# Editing a helical minibinder against a Rhodococcus PE family protein

This site on a Rhodococcus PE family protein posed a problem of mixed chemistry: a binder had to cover aliphatic and aromatic side chains spread along helices while accommodating the polar and charged groups beside them. All structures and outcomes here were computed, so they are plausible estimates rather than measurements.

Target sequence: MVLQVDIDALRSFAKALHSIASQIDQIGIASSVRMPVSGTEVASADVSGKILDAYALLGAQIGEMGGNADSSASGYEAVETAFRDQLKKYDSGVQ

Starting binder, 82 residues: SKELIKEIYSIAEEVKKEGEKALKKKDVDKSAVKALMNARKILVDELEKAKKSNMSEKVSEMILETIKVTLKRIKSALKELA

Structure prediction before any mutation:
Amino acid sequence: MVLQVDIDALRSFAKALHSIASQIDQIGIASSVRMPVSGTEVASADVSGKILDAYALLGAQIGEMGGNADSSASGYEAVETAFRDQLKKYDSGVQ
Amino acid sequence: SKELIKEIYSIAEEVKKEGEKALKKKDVDKSAVKALMNARKILVDELEKAKKSNMSEKVSEMILETIKVTLKRIKSALKELA
Repeated sequence: MVLQVDIDALRSFAKALHSIASQIDQIGIASSVRMPVSGTEVASADVSGKILDAYALLGAQIGEMGGNADSSASGYEAVETAFRDQLKKYDSGVQ
Repeated sequence: SKELIKEIYSIAEEVKKEGEKALKKKDVDKSAVKALMNARKILVDELEKAKKSNMSEKVSEMILETIKVTLKRIKSALKELA
């Protein structure tokens, strides 16, 4: 039996991560309207893009775990393994 | 689980300090810093929700580890902006 509280928690958390990703997208917009100064503007835009990509990936993975848990308990375990693998790669500093 | 929560609070405090330091710099993009500090606040709220939830330990650990990793990435982003 799939635990509904686990599914709800994963989906709620996925929404929070997507909200963070959306807010971080605004960093790229704000950076693009400033006059360029040395490397600061370029560094800010680069950080925004990498952070946005990272959050979108994590949010999508967590959402997939929630959806798979809706479908089947066995599907949940398979997706969890894939999620942990992706998170480990992300934490190791792959940019 | 108690040790992981303690680690997350410690990293969240480091992010707050990095953000406050960055806001004092003359040439920093302050709106970017404030957005990253708001992301920190959202993640701390998610930690508080996880602490109160009756989810399984396995799912709780996954959420908490993701919060930890995301805060570490926000800290790095704040250091690059400063």

Initially, binder helix 2 lay against target I20, I24 and I27, while helix 3 covered target A9, L10 and F13 and reached F83, L87 and Y90. Each variant was made from, and compared with, the running best. Residues below belong to the binder unless assigned to the target.

## I63→Y + R73→K

Predicted binding was reduced by I63→Y + R73→K. I63 had contacted target A9 and F13, whereas tyrosine kept only F13. R73 had grazed target Y90; lysine lay against target L58 and Y90 and hydrogen-bonded to the latter's backbone. Tyrosine may have been too bulky, but neither edit was tested alone, and both were dropped.

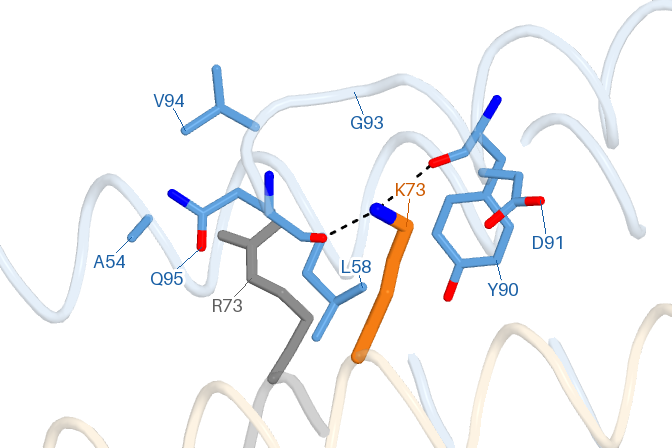
R73→K near target L58 and Y90, with the old side chain gray, the new one orange and target residues blue. Only one of the repeated predictions is pictured each time, with dashes for its possible hydrogen bonds; only those that persist from model to model count as bonds in the text.

## N38→H + E65→D

N38→H + E65→D left predicted binding unchanged and was not kept. Histidine preserved the hydrogen bond to target Q23, and the shorter aspartate gave up only a marginal contact with target L87.

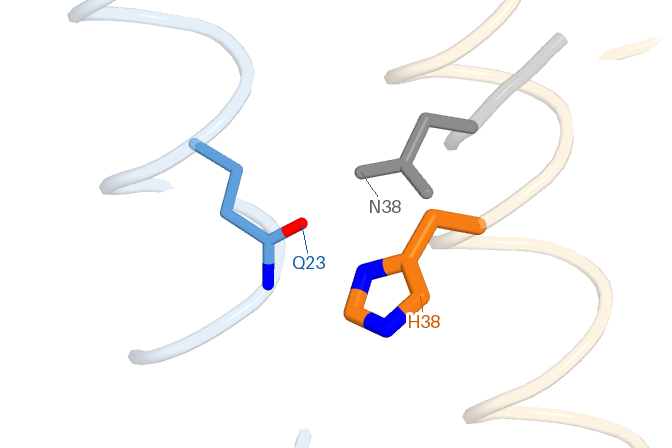
N38→H beside target Q23.

## S31→Y

S31→Y made no appreciable difference to predicted binding. Serine had lacked a steady partner, while tyrosine reached from helix 2 to target Q26, I27 and R34. Nearby, D29 exchanged its hydrogen bond to target S31 for one to target S44. The added contact brought no evident benefit, and serine stayed.

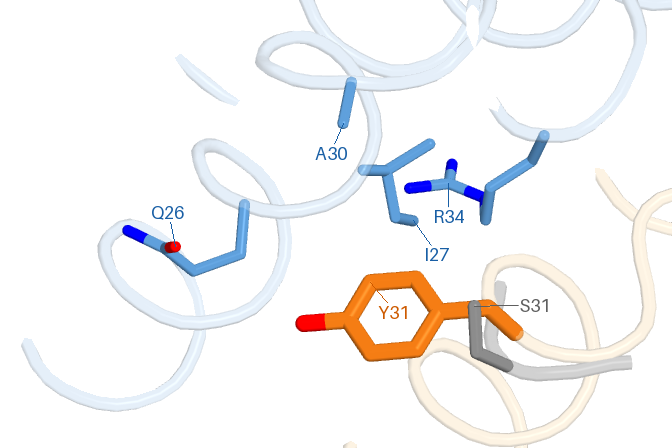
S31→Y with target Q26, I27 and R34.

## E80→K

With E80→K, predicted binding was unchanged. Neither side chain at this helix 3 position held a steady target contact, which probably explained why charge reversal was tolerated. The edit was not kept.

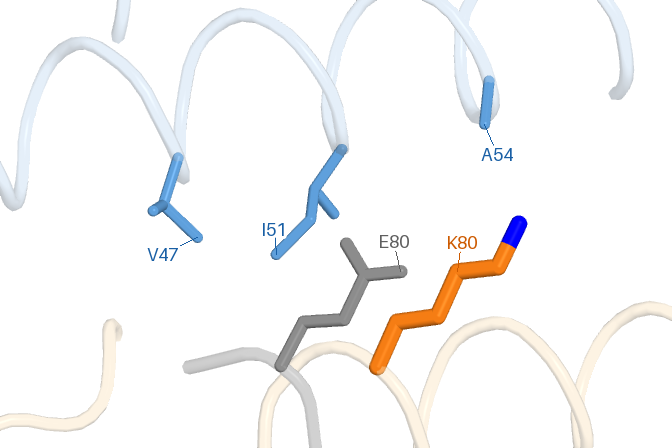
E80→K near target V47, I51 and A54.

## R73→M

R73→M was predicted to be neutral. Where arginine had only brushed target Y90, the flexible, nonpolar methionine met target L58, Q61, M65 and V94. These contacts did not explain the absence of a gain, and the starting design remained the running best.

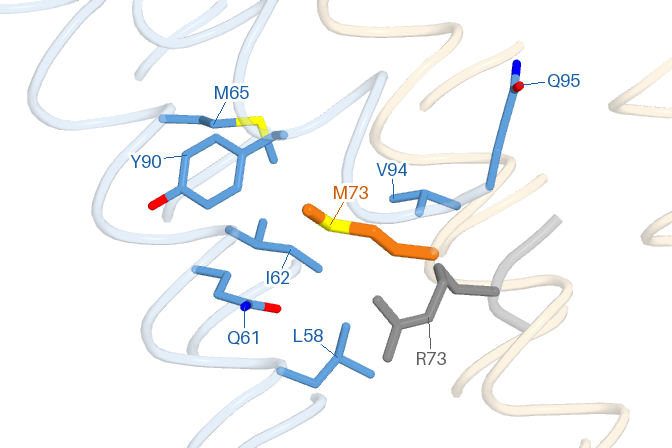
R73→M among target L58, Q61, M65 and V94.

## S53→L + R73→D

Predicted binding stayed level with S53→L + R73→D. Loop residue 53 traded a faint contact with target V5 for one with target A9, and aspartate merely skimmed target L58 and Q61. Although T70 gained target M65, neither edited residue engaged firmly, and neither edit was retained.

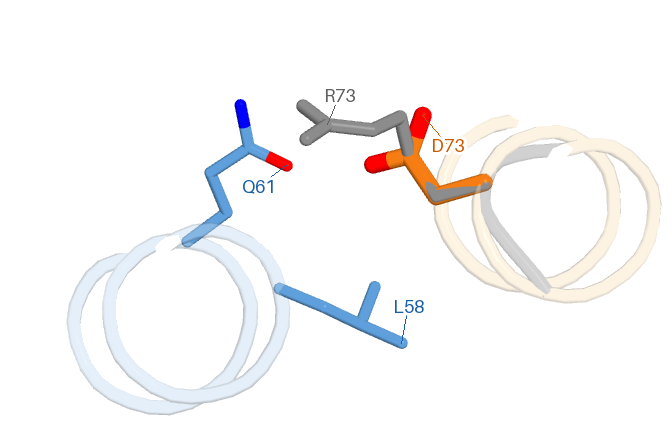
R73→D near target L58 and Q61, with the old binder overlaid on the new pose.

## N38→H

On its own, N38→H left predicted binding unchanged. The hydrogen bond from helix 2 to target Q23 faded to a glancing contact, suggesting that it contributed little. Asparagine stayed.

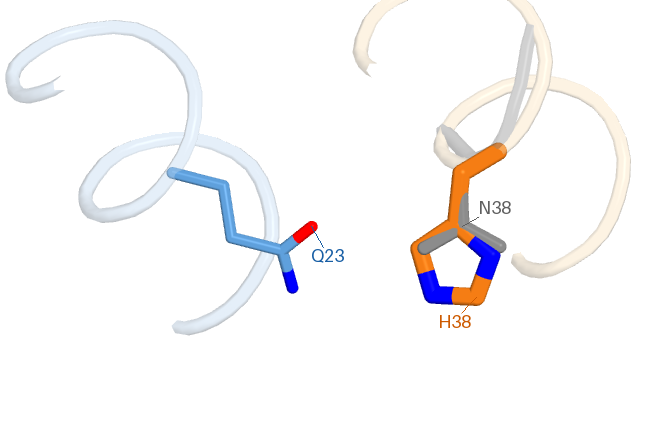
N38→H and target Q23, with the old binder overlaid on the new pose.

## R73→L

R73→L improved predicted binding and entered the running best. Leucine settled against target Y90, which arginine had scarcely reached. Elsewhere, L43 gained target Y55, T66 gained target F83 and D29 bonded to target S44, while L36 lost target I24. Because methionine had not helped, leucine's branched shape or the accompanying adjustments probably mattered more than hydrophobicity alone.

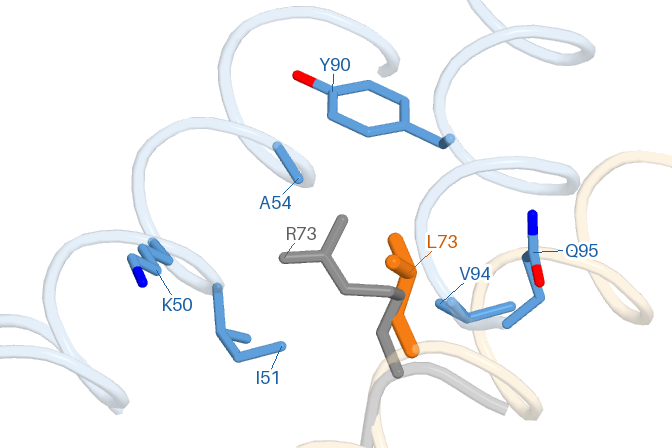
R73→L with target A54, Y90 and V94.

## S31→Y with L73 present

In this background, S31→Y was predicted to destabilize the complex and was dropped. Tyrosine covered target I27 and A30, where serine had only grazed I27, but contacts with target Y55, F83 and L87 disappeared elsewhere. The previously neutral edit may have become costly by undoing packing that had arrived with L73.

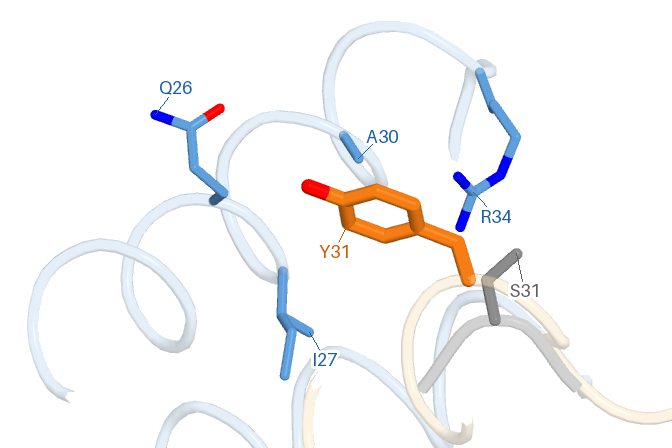
S31→Y beside target I27 and A30.

## T66→N

T66→N reduced predicted binding, so threonine stayed. From helix 3, threonine had contacted target F13, F83 and L87; asparagine exchanged F83 for target M65. Its amide presumably suited these nonpolar surroundings less well than threonine, which offers a methyl group.

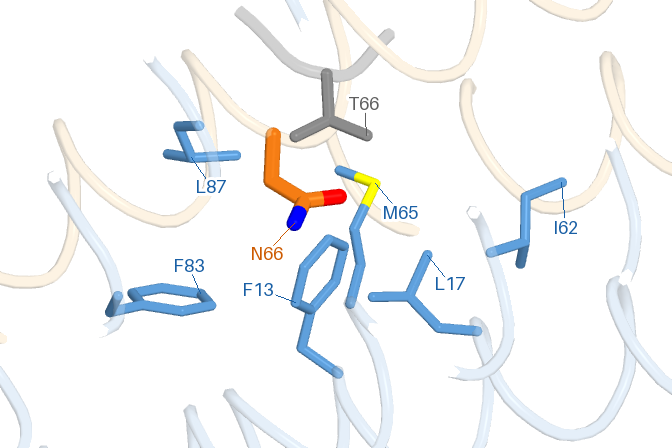
T66→N among target F13, M65, F83 and L87.

## I67→R

Predicted binding fell with I67→R, which was discarded. Both side chains reached from helix 3 to target F13, but the pose shifted, and contacts with target A16, S44 and Y55 gave way to others. A long, charged residue was probably hard to accommodate at this hydrophobic patch.

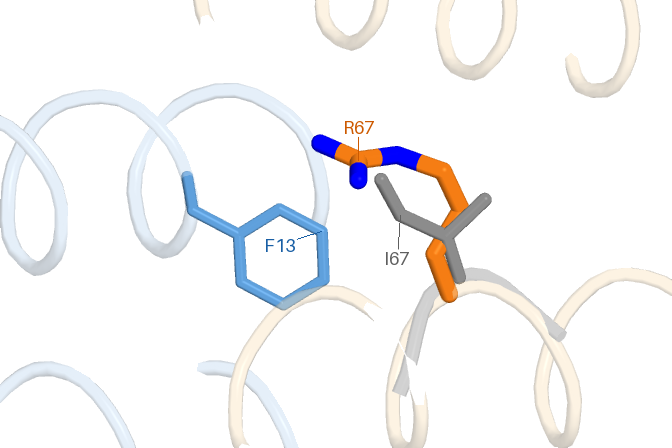
I67→R beside target F13, with the old binder overlaid on the new pose.

## K58→R

K58→R had no clear effect on predicted binding and was not kept. Early in helix 3, lysine had formed a salt bridge with target E80, and arginine paired with both target E77 and E80. Surface ion pairs compete with water, which may explain why another added little.

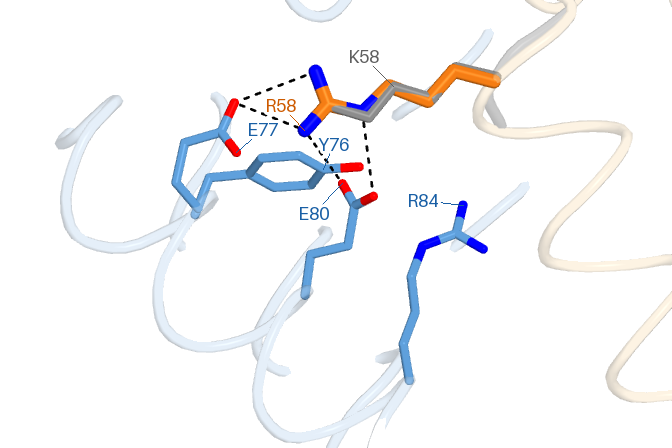
K58→R with target E77 and E80.

## D27→H

D27→H was predicted to destabilize the complex. Neither residue at this loop position touched the target steadily, so direct contacts offered no explanation. Elsewhere, contacts moved from target S44, Y55 and M65 to target I24, I27 and Y76. Aspartate, which stayed, may have supported the loop's shape.

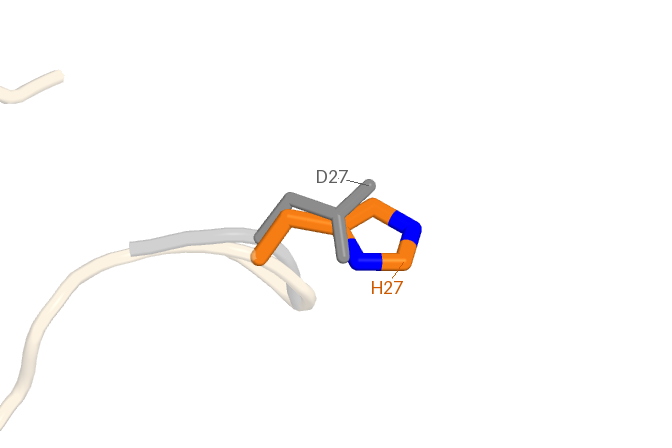
D27→H, with the old binder overlaid on the new pose and no target residue close enough to draw.

## L81→Q

L81→Q greatly reduced predicted binding and was rejected. Leucine, at the end of helix 3, had rested against target S44 and V47. The variant could not be placed reliably on the target, so its contacts were unknown. A polar amide may have removed a hydrophobic anchor or disturbed the binder's own packing.

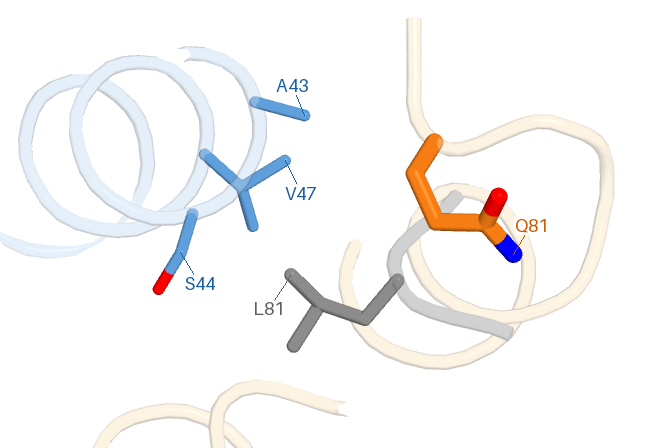
L81→Q near target A43, S44 and V47, with the variant overlaid on the earlier pose.

## A77→V

A77→V was predicted to stabilize the complex and was carried forward. Alanine had contacted target I51, while valine met target Y55 and L58 in a shifted pose. A32, L36 and V59 gained target I27, I24 and Y76, respectively; losses included the K58 salt bridge and the contact of L43 with target Y55. Valine's extra methyl groups plausibly filled nonpolar space beside helix 3, although the wider rearrangement may also have contributed.

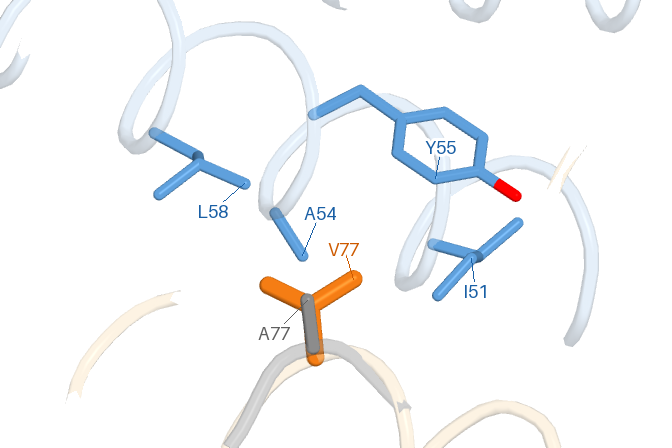
A77→V with target I51, Y55 and L58, with the old binder overlaid on the new pose.

## N54→I + L73→Q

Predicted binding improved with N54→I + L73→Q, and this variant became the running best. In the loop, isoleucine lay against target V5, which asparagine had hardly touched. L73 had by then been contacting target L58 and Q61; glutamine lost the former but added a hydrogen bond to the latter. Each edit matched its partner's chemistry, but their contributions could not be separated.

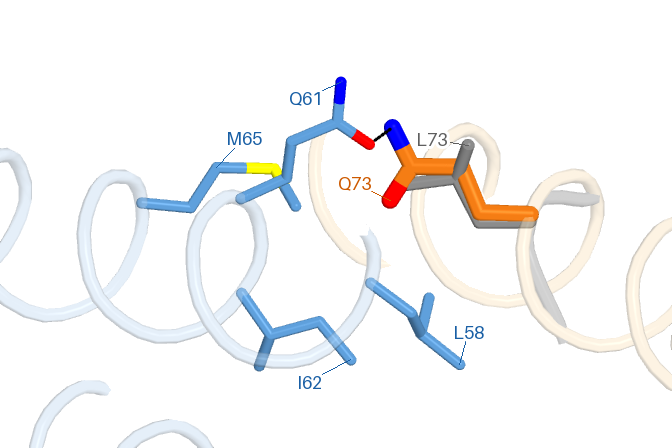
L73→Q beside target L58 and Q61.

## A35→T

A35→T left predicted binding unchanged and was not kept. Threonine retained alanine's contact with target I27 and added target Q23, while T70 gained target M65. This helix 2 position apparently had room for a small polar group without needing one.

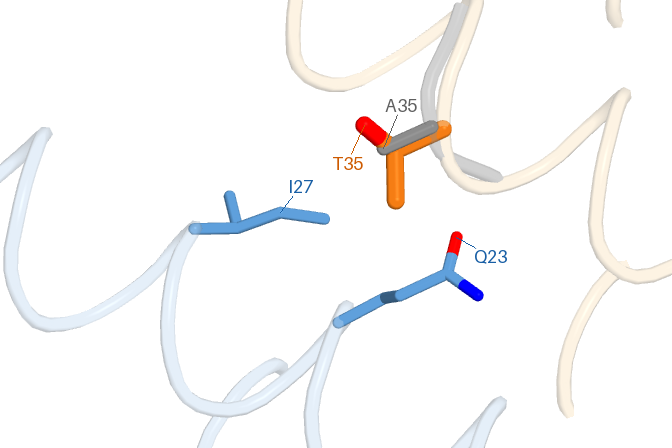
A35→T with target Q23 and I27.

## The design with N54→I + R73→Q + A77→V

The best design overall carried N54→I + R73→Q + A77→V. Its predicted binding was greatly improved over the start, and its interface was modelled with confidence.

Final sequence: SKELIKEIYSIAEEVKKEGEKALKKKDVDKSAVKALMNARKILVDELEKAKKSIMSEKVSEMILETIKVTLKQIKSVLKELA

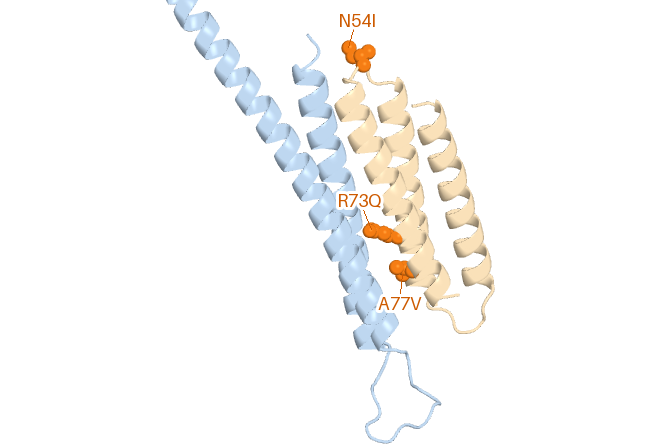
The final complex, with the target pale blue, the binder pale orange and side chains differing from the start as orange spheres.

## What this target wants from a binder

The predictions favored a long, largely nonpolar face. I63, T66 and I67 gathered around target F13, while A35, L36, A39, I42 and L43 covered target I20, I24 and I27. Aliphatic residues suited the end of helix 3, where V77 and L81 met target I51, Y55 and L58. Polar contacts bordered this face, including S56 with target D6 and D29 with target S31 and R34.

A nonpolar residue at 54, facing target V5, and an amide at 73, facing target Q61, were favored as a pair. Leucine had helped at 73 in an earlier pose, so that choice may depend on context.

The predictions argued against arginine at 67, asparagine at 66, histidine at 27 and especially glutamine at 81. Tyrosine at 31 was neutral at best, and tyrosine at 63 remained suspect. Extra peripheral contacts, including another salt bridge, did not by themselves improve predicted binding.